# Designing a nanobody against HigA

The target is a HigA family addiction module antidote protein from Pseudomonadota.

Target sequence: MHMHNPAHPGEILKDWLDDLDQTIAGFADRIDVSRTTMSKIINGHSRVTADVDLRLAAALGTTEGYWLRIQTQRDLWEAKQQARPNIQRLALAA

Starting nanobody, numbered sequentially like the target: QVQLQESGGGLVQAGGSLRLSCAASGSISDLATAGWYRQAPGKQREFVAISGLIPTFAAGSVKGRFTISRDNAKNTVYLQMNSLEPEDTAVYYCNVDDGYDLYWGQGTQVTVSA

Backbone model:
């Protein structure tokens, strides 16, 4: 299924933090992630890692891997917006 | 494999209400994360509301007007939308993450006229 312009995980997370009245710095401290790393994730300058996903799941109650799966869908959509080379499917020896 | 189908969208005047439903064709764990997102033309899909293991959250722009709920016996997630504004016009999508896969519905159009 094609997802048109899926939300970036950092933007979703920012909306959650705003709803919870949490600053980026305060939330970073809560989950023991550097404030710089958290800011980069929220602003789209760094990827969510598996470690960060698990910290988010613990703090926010999301299913483990939720943020990674959102990110994967965004990443694939972004890559498809660019010109794609014509790559031949491998053929198995007959 | 879970398939999700949204329904309940339509045209409504500002100040009105709509209730969206998202029916799942497969089994959903009580522990699944379910949510509603929306996308206006030319804009990025944005978070609306989510329900999972901890209490529900709603985006600040819809807080107090929209409520997410779920009926696990019916494998259905709901979004109650009250006090609708023209800015709420979008295609609304539900999603469900069961810890293994993230599923999305096809979307239902909501149009709020002034």
């Amino acid at each position: 299924m094609h997802m048109h312009n899926p939300a970036h995980p950092g933007e979703i997370l920012k909306d959650w933090l705003d709803d919870l009245d949490q600053t980026i710095a305060g939330f970073a401290d809560r989950i023991d992630v550097s404030r710089t790393t958290m800011s980069k994730i929220i602003n789209g300058h760094s990827r969510v890692t598996a470690d960060v996903d698990l910290r988010l799941a613990a703090a926010l109650g999301t299913t483990e891997g939720y943020w990674l799966r959102i990110q994967t869908q965004r990443d694939l959509w972004e890559a498809k917006q660019q010109a794609r080379p014509n790559i031949q499917r491998l053929a198995l020896a007959a | 494999q879970v398939q999700l189908q949204e329904s309940g969208g339509g045209l409504v005047q500002a100040g009105g209400s709509l209730r969206l439903s998202c029916a799942a064709s497969g089994s959903i764990s009580d522990l699944a994360t379910a949510g509603w997102y929306r996308q206006a033309p030319g804009k990025q899909r944005e978070f609306v509301a989510i329900s999972g293991l901890i209490p529900t959250f709603a985006a600040g722009s819809v807080k107090g007007r929209f409520t997410i709920s779920r009926d696990n016996a019916k494998n259905t997630v709901y979004l109650q939308m009250n006090s609708l504004e023209p800015e709420d016009t979008a295609v609304y999508y539900c999603n469900v993450d069961d810890g293994y896969d993230l599923y999305w519905g096809q979307g239902t159009q909501v149009t709020v006229s002034a």

All structures and effects on binding described here come from computation, not experiment.

## CDR3 and its neighboring loops

Q: What do Asp97Gly and Gly99Pro, both in the binder's CDR3, do to the starting design?

A: They are predicted to impair binding severely, so the starting design remains the incumbent, the best so far. Asp97 lay against the target's Tyr66 and formed a salt bridge with Arg69, while Gly99 only grazed the target. The variant has no reliable modelled placement. Lost charge or a backbone constrained by proline could be responsible.

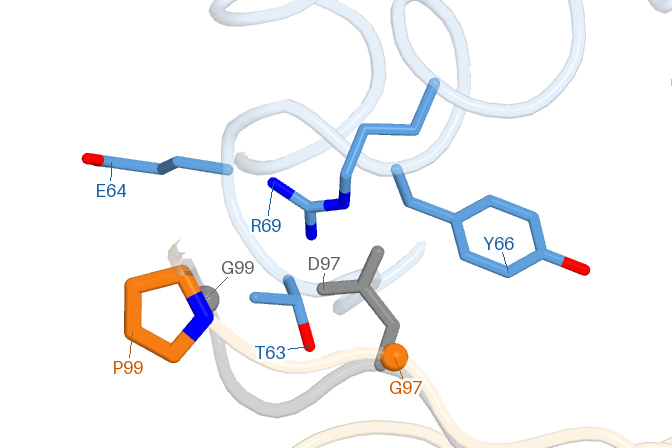
Asp97Gly and Gly99Pro near target Thr63, Glu64, Tyr66 and Arg69, with old side chains gray, new ones orange and target residues blue. Throughout, dashed lines are the polar contacts of just the one model drawn; the discussion ignores those that don't recur across predictions.

Q: How does Asp97Tyr fare with Leu31Asp in CDR1?

A: The pair is expected to reduce affinity. Asp31 gains a backbone hydrogen bond to the target's Thr63, and Tyr97 rests against Thr63, Gly65, Tyr66 and Arg69. The salt bridge is gone, however, and the added contact may not replace it.

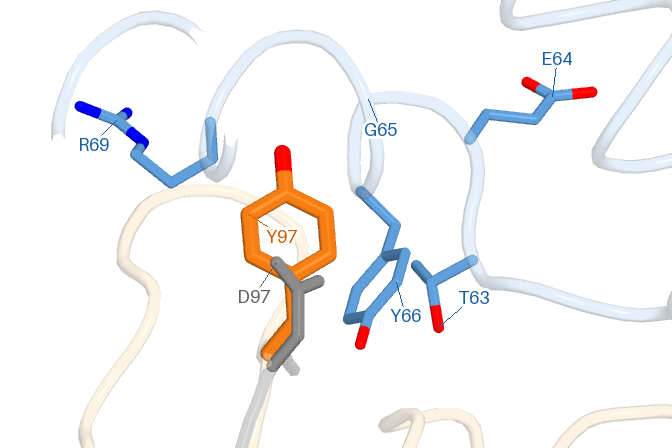
Asp97Tyr beside target Thr63, Gly65, Tyr66 and Arg69.

Q: What about Ala32Val in CDR1 with Leu53Met in CDR2?

A: These are predicted to be tolerated, without displacing the incumbent. Both positions had only marginal contact. Val32 now touches the target's Thr63, and Met53 hydrogen-bonds to Gly61, backbone to backbone. Extra contacts need not bring a predicted gain.

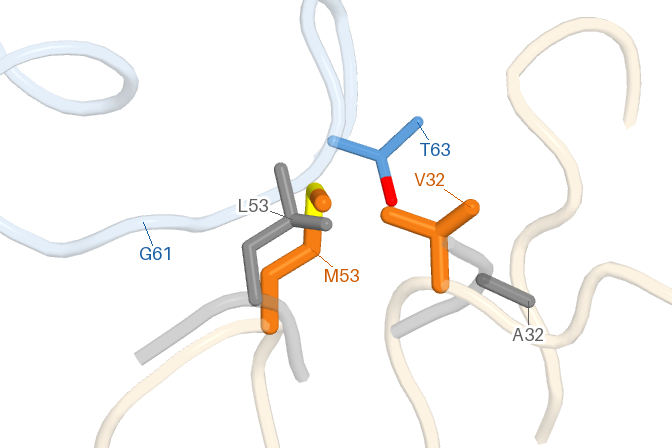
Leu53Met and Ala32Val with target Gly61 and Thr63.

Q: What follows from Leu53Tyr with Leu102His in CDR3?

A: The predicted effect is negative. Tyr53 makes the same backbone bond to the target's Gly61. His102 keeps leucine's contacts with Arg69 and Ile70, adding Tyr66 and a backbone hydrogen bond to Gln73. The binder's Gln39 loses its bond to the backbone of target His4, but neither change can be singled out.

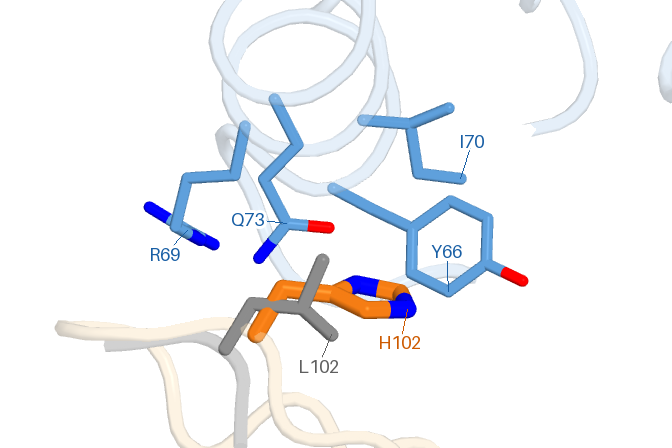
Leu102His among target Tyr66, Arg69, Ile70 and Gln73.

Q: What does Gly99Leu do alone?

A: The variant is less likely to bind, by the model, and its position on the target is uncertain. Glycine only brushed the target's Thr63, Glu64 and Arg69, so the loop may need its flexibility or small size.

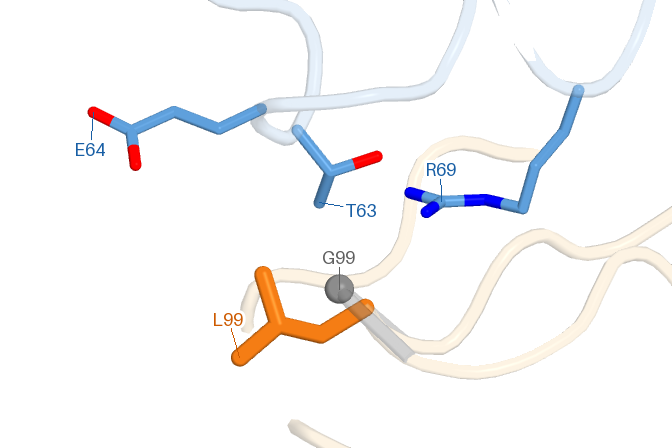
Gly99Leu near target Thr63, Glu64 and Arg69.

Q: How do Asp97Trp and Asp101Pro affect the design?

A: They are predicted to be very damaging, and no dependable complex emerges. Tryptophan puts a bulky, neutral ring where Asp97 paired with the target's Arg69. Proline removes another nearby negative charge, though Asp101 had little contact, and may distort CDR3.

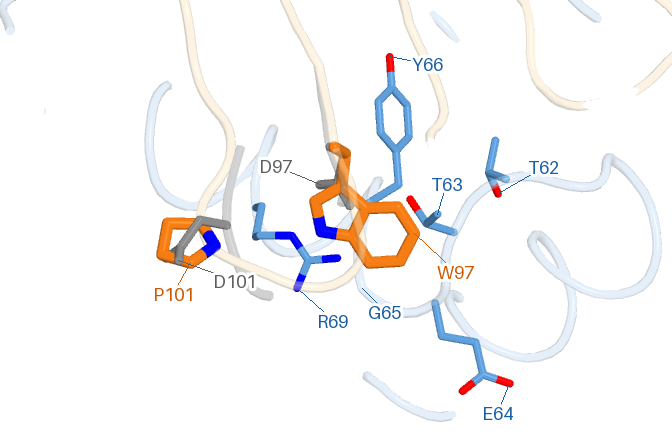
Asp97Trp and Asp101Pro laid onto the earlier design's pose, near target Thr63, Tyr66 and Arg69.

## The patches around target Trp16 and Arg69

Q: What happens with Phe57Met in CDR2?

A: Predicted binding is about the same, and the incumbent stays. Like phenylalanine, methionine lies against the target's Trp16 and Leu20, suggesting that this patch needs a hydrophobic partner but not necessarily a ring.

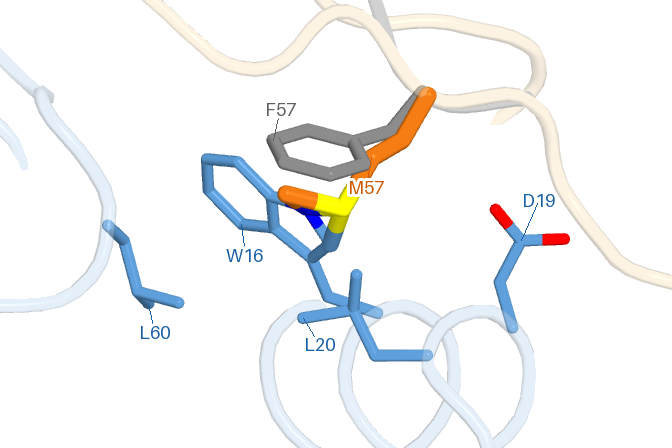
Phe57Met beside target Trp16, Asp19, Leu20 and Leu60.

Q: And with Leu102Asp?

A: It is predicted to be tolerated, with no gain. Aspartate gives up the target's Ile70, stays against Arg69 and hydrogen-bonds to Gln73, so polar contact may offset lost hydrophobic contact. The binder's Phe57 also shifts from target Leu20 toward Asp15 and Asp19, and its Phe47 leaves Trp16.

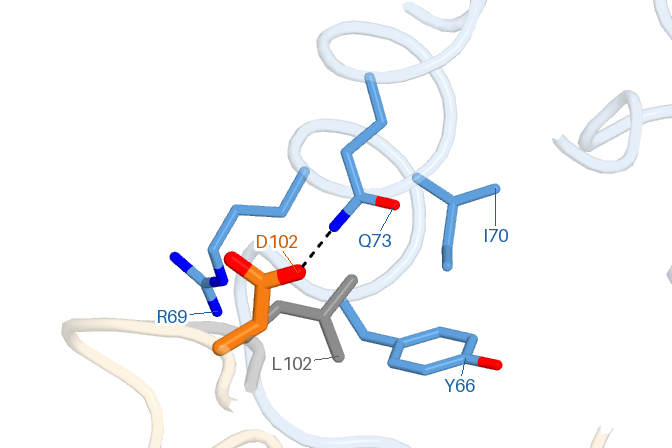
Leu102Asp among target Tyr66, Arg69, Ile70 and Gln73.

Q: What is the effect of Ile54Val in CDR2 with Asp97Pro?

A: Affinity is expected to fall sharply, and the model cannot place the binder with confidence. Valine shortens a side chain that touched the target's Leu60 and Gly61. Proline removes the salt bridge to Arg69 and restricts the backbone, making it the likelier cause.

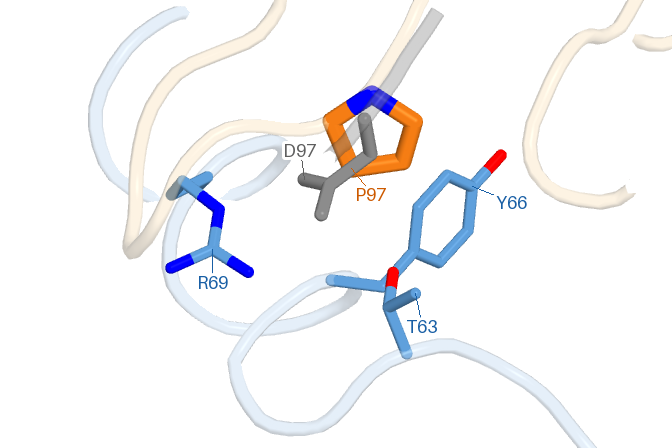
Asp97Pro laid onto the earlier design's pose, near target Thr63, Tyr66 and Arg69.

Q: How does Thr33Ser in CDR1 combine with Tyr100Pro in CDR3?

A: The combination is predicted to impair binding, leaving the pose unresolved. Thr33 hydrogen-bonded to the target's Thr63 and leaned on Tyr66, whereas Tyr100 only skimmed Arg69. Serine keeps the hydroxyl but lacks the methyl group, and proline may reshape CDR3; either could matter.

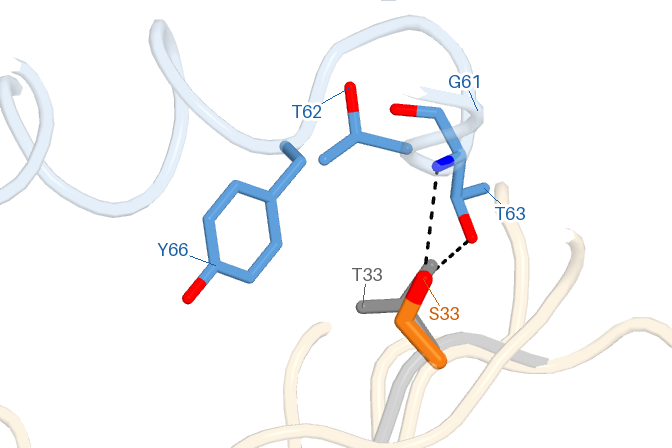
Thr33Ser near target Gly61, Thr62, Thr63 and Tyr66.

Q: What does Leu102Val do?

A: The predicted effect is negative, with no trustworthy pose. Short, branched valine may reach the target's Arg69 and Ile70 less well than leucine, and it cannot compensate with a side-chain hydrogen bond as aspartate may.

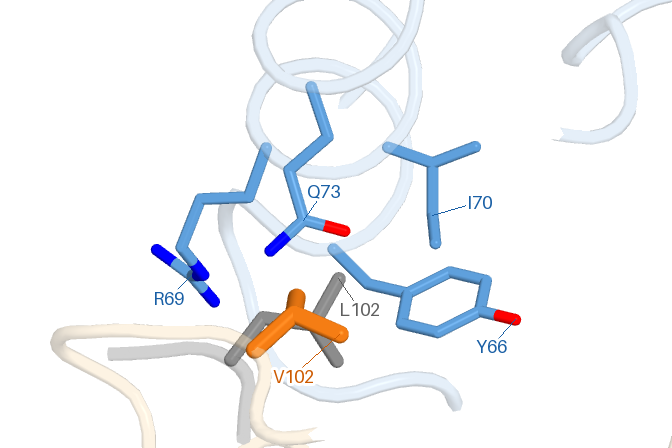
Leu102Val near target Tyr66, Arg69, Ile70 and Gln73.

Q: What about Thr33Arg with Gly99Tyr?

A: This variant is far less likely to bind, by the model, which finds no settled arrangement. Long, charged arginine replaces the compact threonine that fitted against the target's Thr63 and Tyr66, and tyrosine replaces the CDR3 glycine. Crowding at either site is plausible.

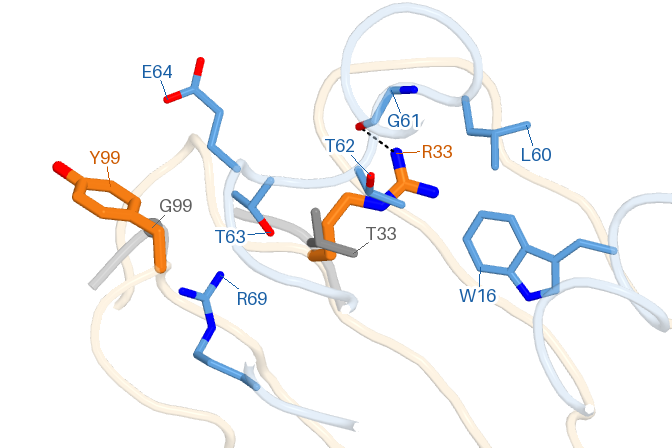
Thr33Arg and Gly99Tyr near target Gly61, Thr63, Glu64 and Arg69.

## CDR2 and position 102 along the target's helices

Q: What comes of Ala58Tyr in CDR2?

A: It is expected to enhance affinity greatly, and this variant becomes the incumbent. Alanine scarcely reached the target's Asp19, whereas Tyr58 hydrogen-bonds to it through the binder's backbone. Elsewhere, the binder's Tyr37 gains contact with target Ala7, Phe47 with Asp15, and Leu53 a backbone bond with Gly61. Tyrosine may help by seating the whole face better, since the contacts show no direct role for its ring.

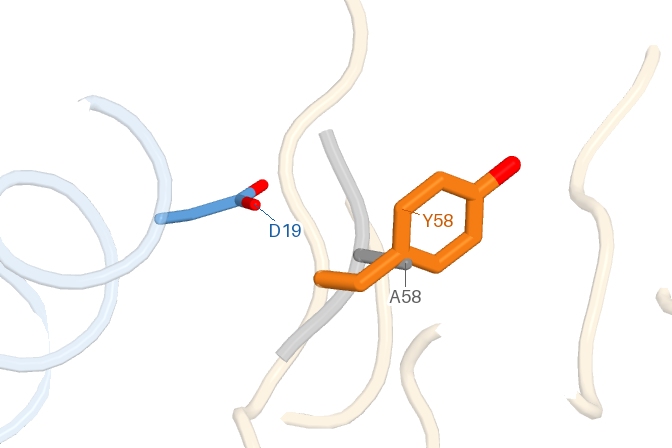
Ala58Tyr beside target Asp19.

Q: On this incumbent, what do Ile54Leu and Phe57Met do?

A: Predicted affinity hardly moves, so neither is kept. Leu54 meets the target's Leu60 and Gly61, where isoleucine now had no steady contact, while Met57 holds Trp16 and Leu20 but loses Leu60. The binder's Leu53 and Lys63 lose hydrogen bonds to the backbones of target Gly61 and Asp19, respectively. Gains and losses may cancel.

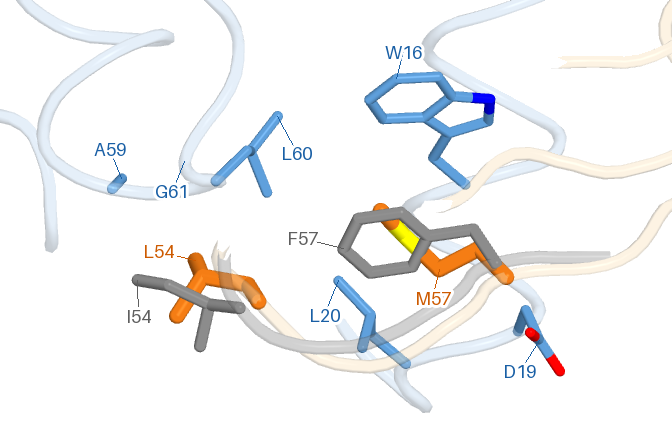
Phe57Met and Ile54Leu near target Trp16, Leu20, Leu60 and Gly61.

Q: How do Leu31Met and Leu102Met fare?

A: They are predicted to be advantageous, and both join the incumbent. Met31, like leucine, hardly engages the target's Thr63. Met102 keeps Arg69 and Ile70 and also reaches Tyr66, although the binder's Leu53 loses some contact with target Gly61. Methionine's flexible, nonpolar chain at 102 is a plausible source of the gain, but it is not tested alone.

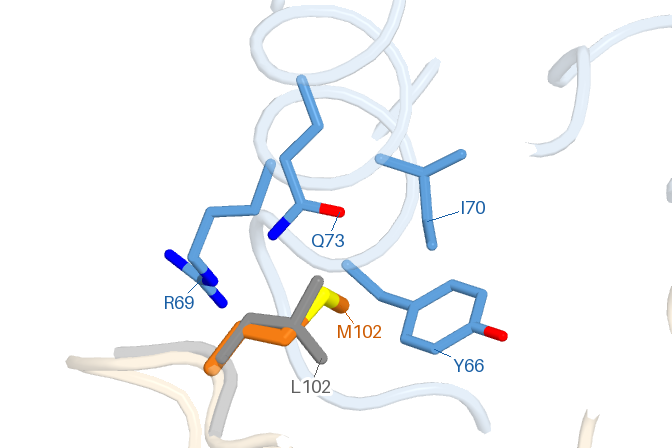
Leu102Met among target Tyr66, Arg69, Ile70 and Gln73.

Q: What results from Gly52Thr in CDR2 with Met102Gln?

A: The predicted effect is neutral, and the incumbent stands. Where glycine had little contact, Thr52 nestles against the target's Trp16 and Gly61 and hydrogen-bonds to the backbone of Leu60. Gln102 loses target Tyr66, and the binder's Trp104 loses its bond to Gln73. A gain at one site may mask a loss at the other.

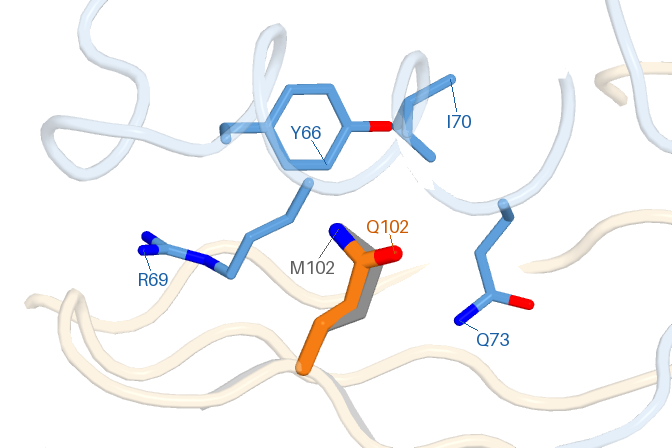
Met102Gln among target Tyr66, Arg69, Ile70 and Gln73.

Q: And if Gly52Thr is paired with Ile54Val?

A: This pair is predicted to improve binding, and both changes enter the incumbent. Thr52 makes the same contacts, Val54 settles on the target's Leu60, which isoleucine only grazed, and the binder's Leu53 regains contact with Gly61. The loop appears to fit more closely, though the credit cannot be divided.

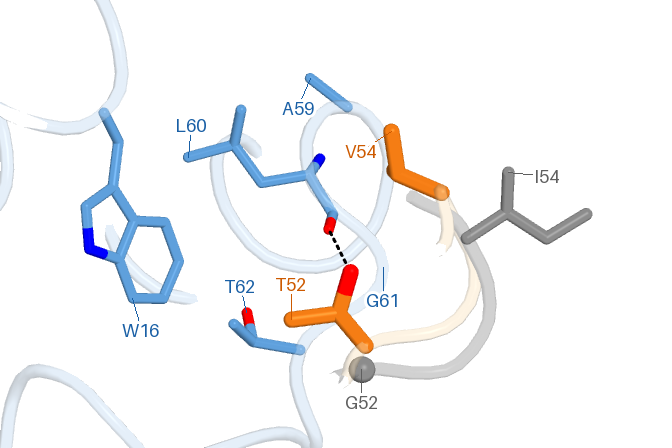
Gly52Thr and Ile54Val near target Trp16, Leu60 and Gly61.

## The surface from target Leu60 to Arg69

Q: What do Thr33Ser and Asp97Glu do?

A: They are expected to reduce affinity greatly. Ser33 loses threonine's hydrogen bonds to the target's Thr63 and most of its contact with Tyr66. Glu97 keeps the Arg69 salt bridge and a bond to Thr63, but not the backbone bond to Thr63 that Asp97 makes in the incumbent. The binder's Val54 also leaves target Leu60. Preserving hydroxyl and charge seems insufficient when side-chain shape changes.

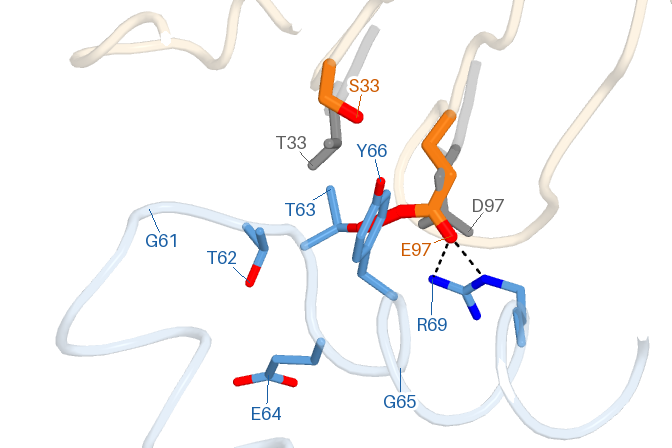
Asp97Glu and Thr33Ser near target Thr63, Tyr66 and Arg69.

Q: What about Thr52Ser with Asp101Gly?

A: The predicted effect is negative. Ser52 keeps the bond to the backbone of target Leu60 but loses Trp16 and Gly61, suggesting a role for threonine's methyl group. Position 101 stays peripheral, though glycine could loosen CDR3. The binder's Val54 loses target Leu60, and Asp97 loses its backbone bond to Thr63.

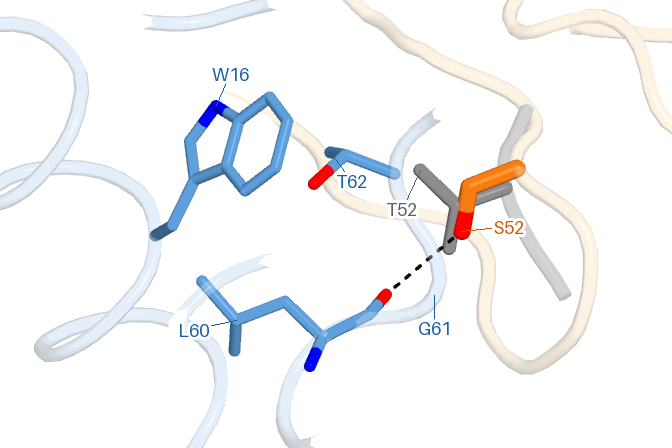
Thr52Ser beside target Trp16, Leu60, Gly61 and Thr62.

## What this target wants from a binder

The best design carries Leu31Met, Gly52Thr, Ile54Val, Ala58Tyr and Leu102Met. It has a confidently modelled interface and is predicted to bind far better than the start.

Final nanobody: QVQLQESGGGLVQAGGSLRLSCAASGSISDMATAGWYRQAPGKQREFVAISTLVPTFYAGSVKGRFTISRDNAKNTVYLQMNSLEPEDTAVYYCNVDDGYDMYWGQGTQVTVSA

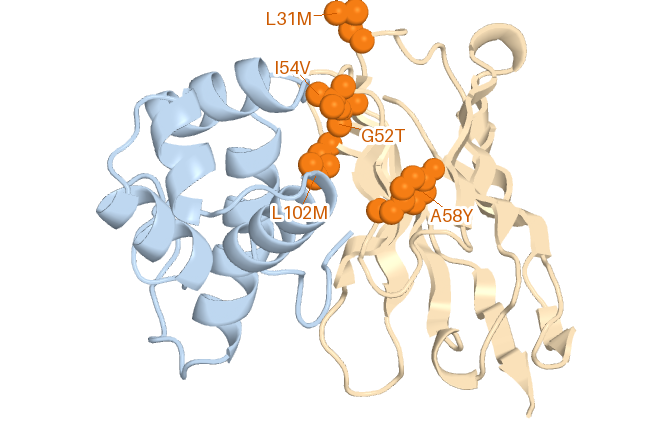
The final complex, with the target pale blue, the binder pale orange and side chains that differ from the start as orange spheres.

The predictions favor keeping the binder's Thr33 and Asp97, compact polar residues that hydrogen-bond to target Thr63 and lie against Tyr66, with Asp97 also pairing with Arg69. Every variant altering either fares worse, although each carries a second change.

In CDR2, they favor Tyr58 beside target Asp19, the only gain traced to a single change. They also favor Thr52 with Val54 against the target's Trp16, Leu60 and Gly61, and a hydrophobic phenylalanine or methionine at 57. At 102, methionine, introduced with Met31, appears to suit target Tyr66, Arg69 and Ile70. Some polar residues seem tolerated there, but valine is disfavored.

The binder's framework carries much of the remaining interface and is never varied. Tyr37 and Phe47 cover target Ile12, while Gln39, Gln44 and Arg45 hold the N-terminal stretch. Lys63 pairs with target Asp19, and Trp104 meets Met3 and Gln73.

The predictions argue against bulk at binder position 99 and, with less certainty because the changes are paired, against prolines in CDR3 and trimming Thr33 or Thr52 to serine.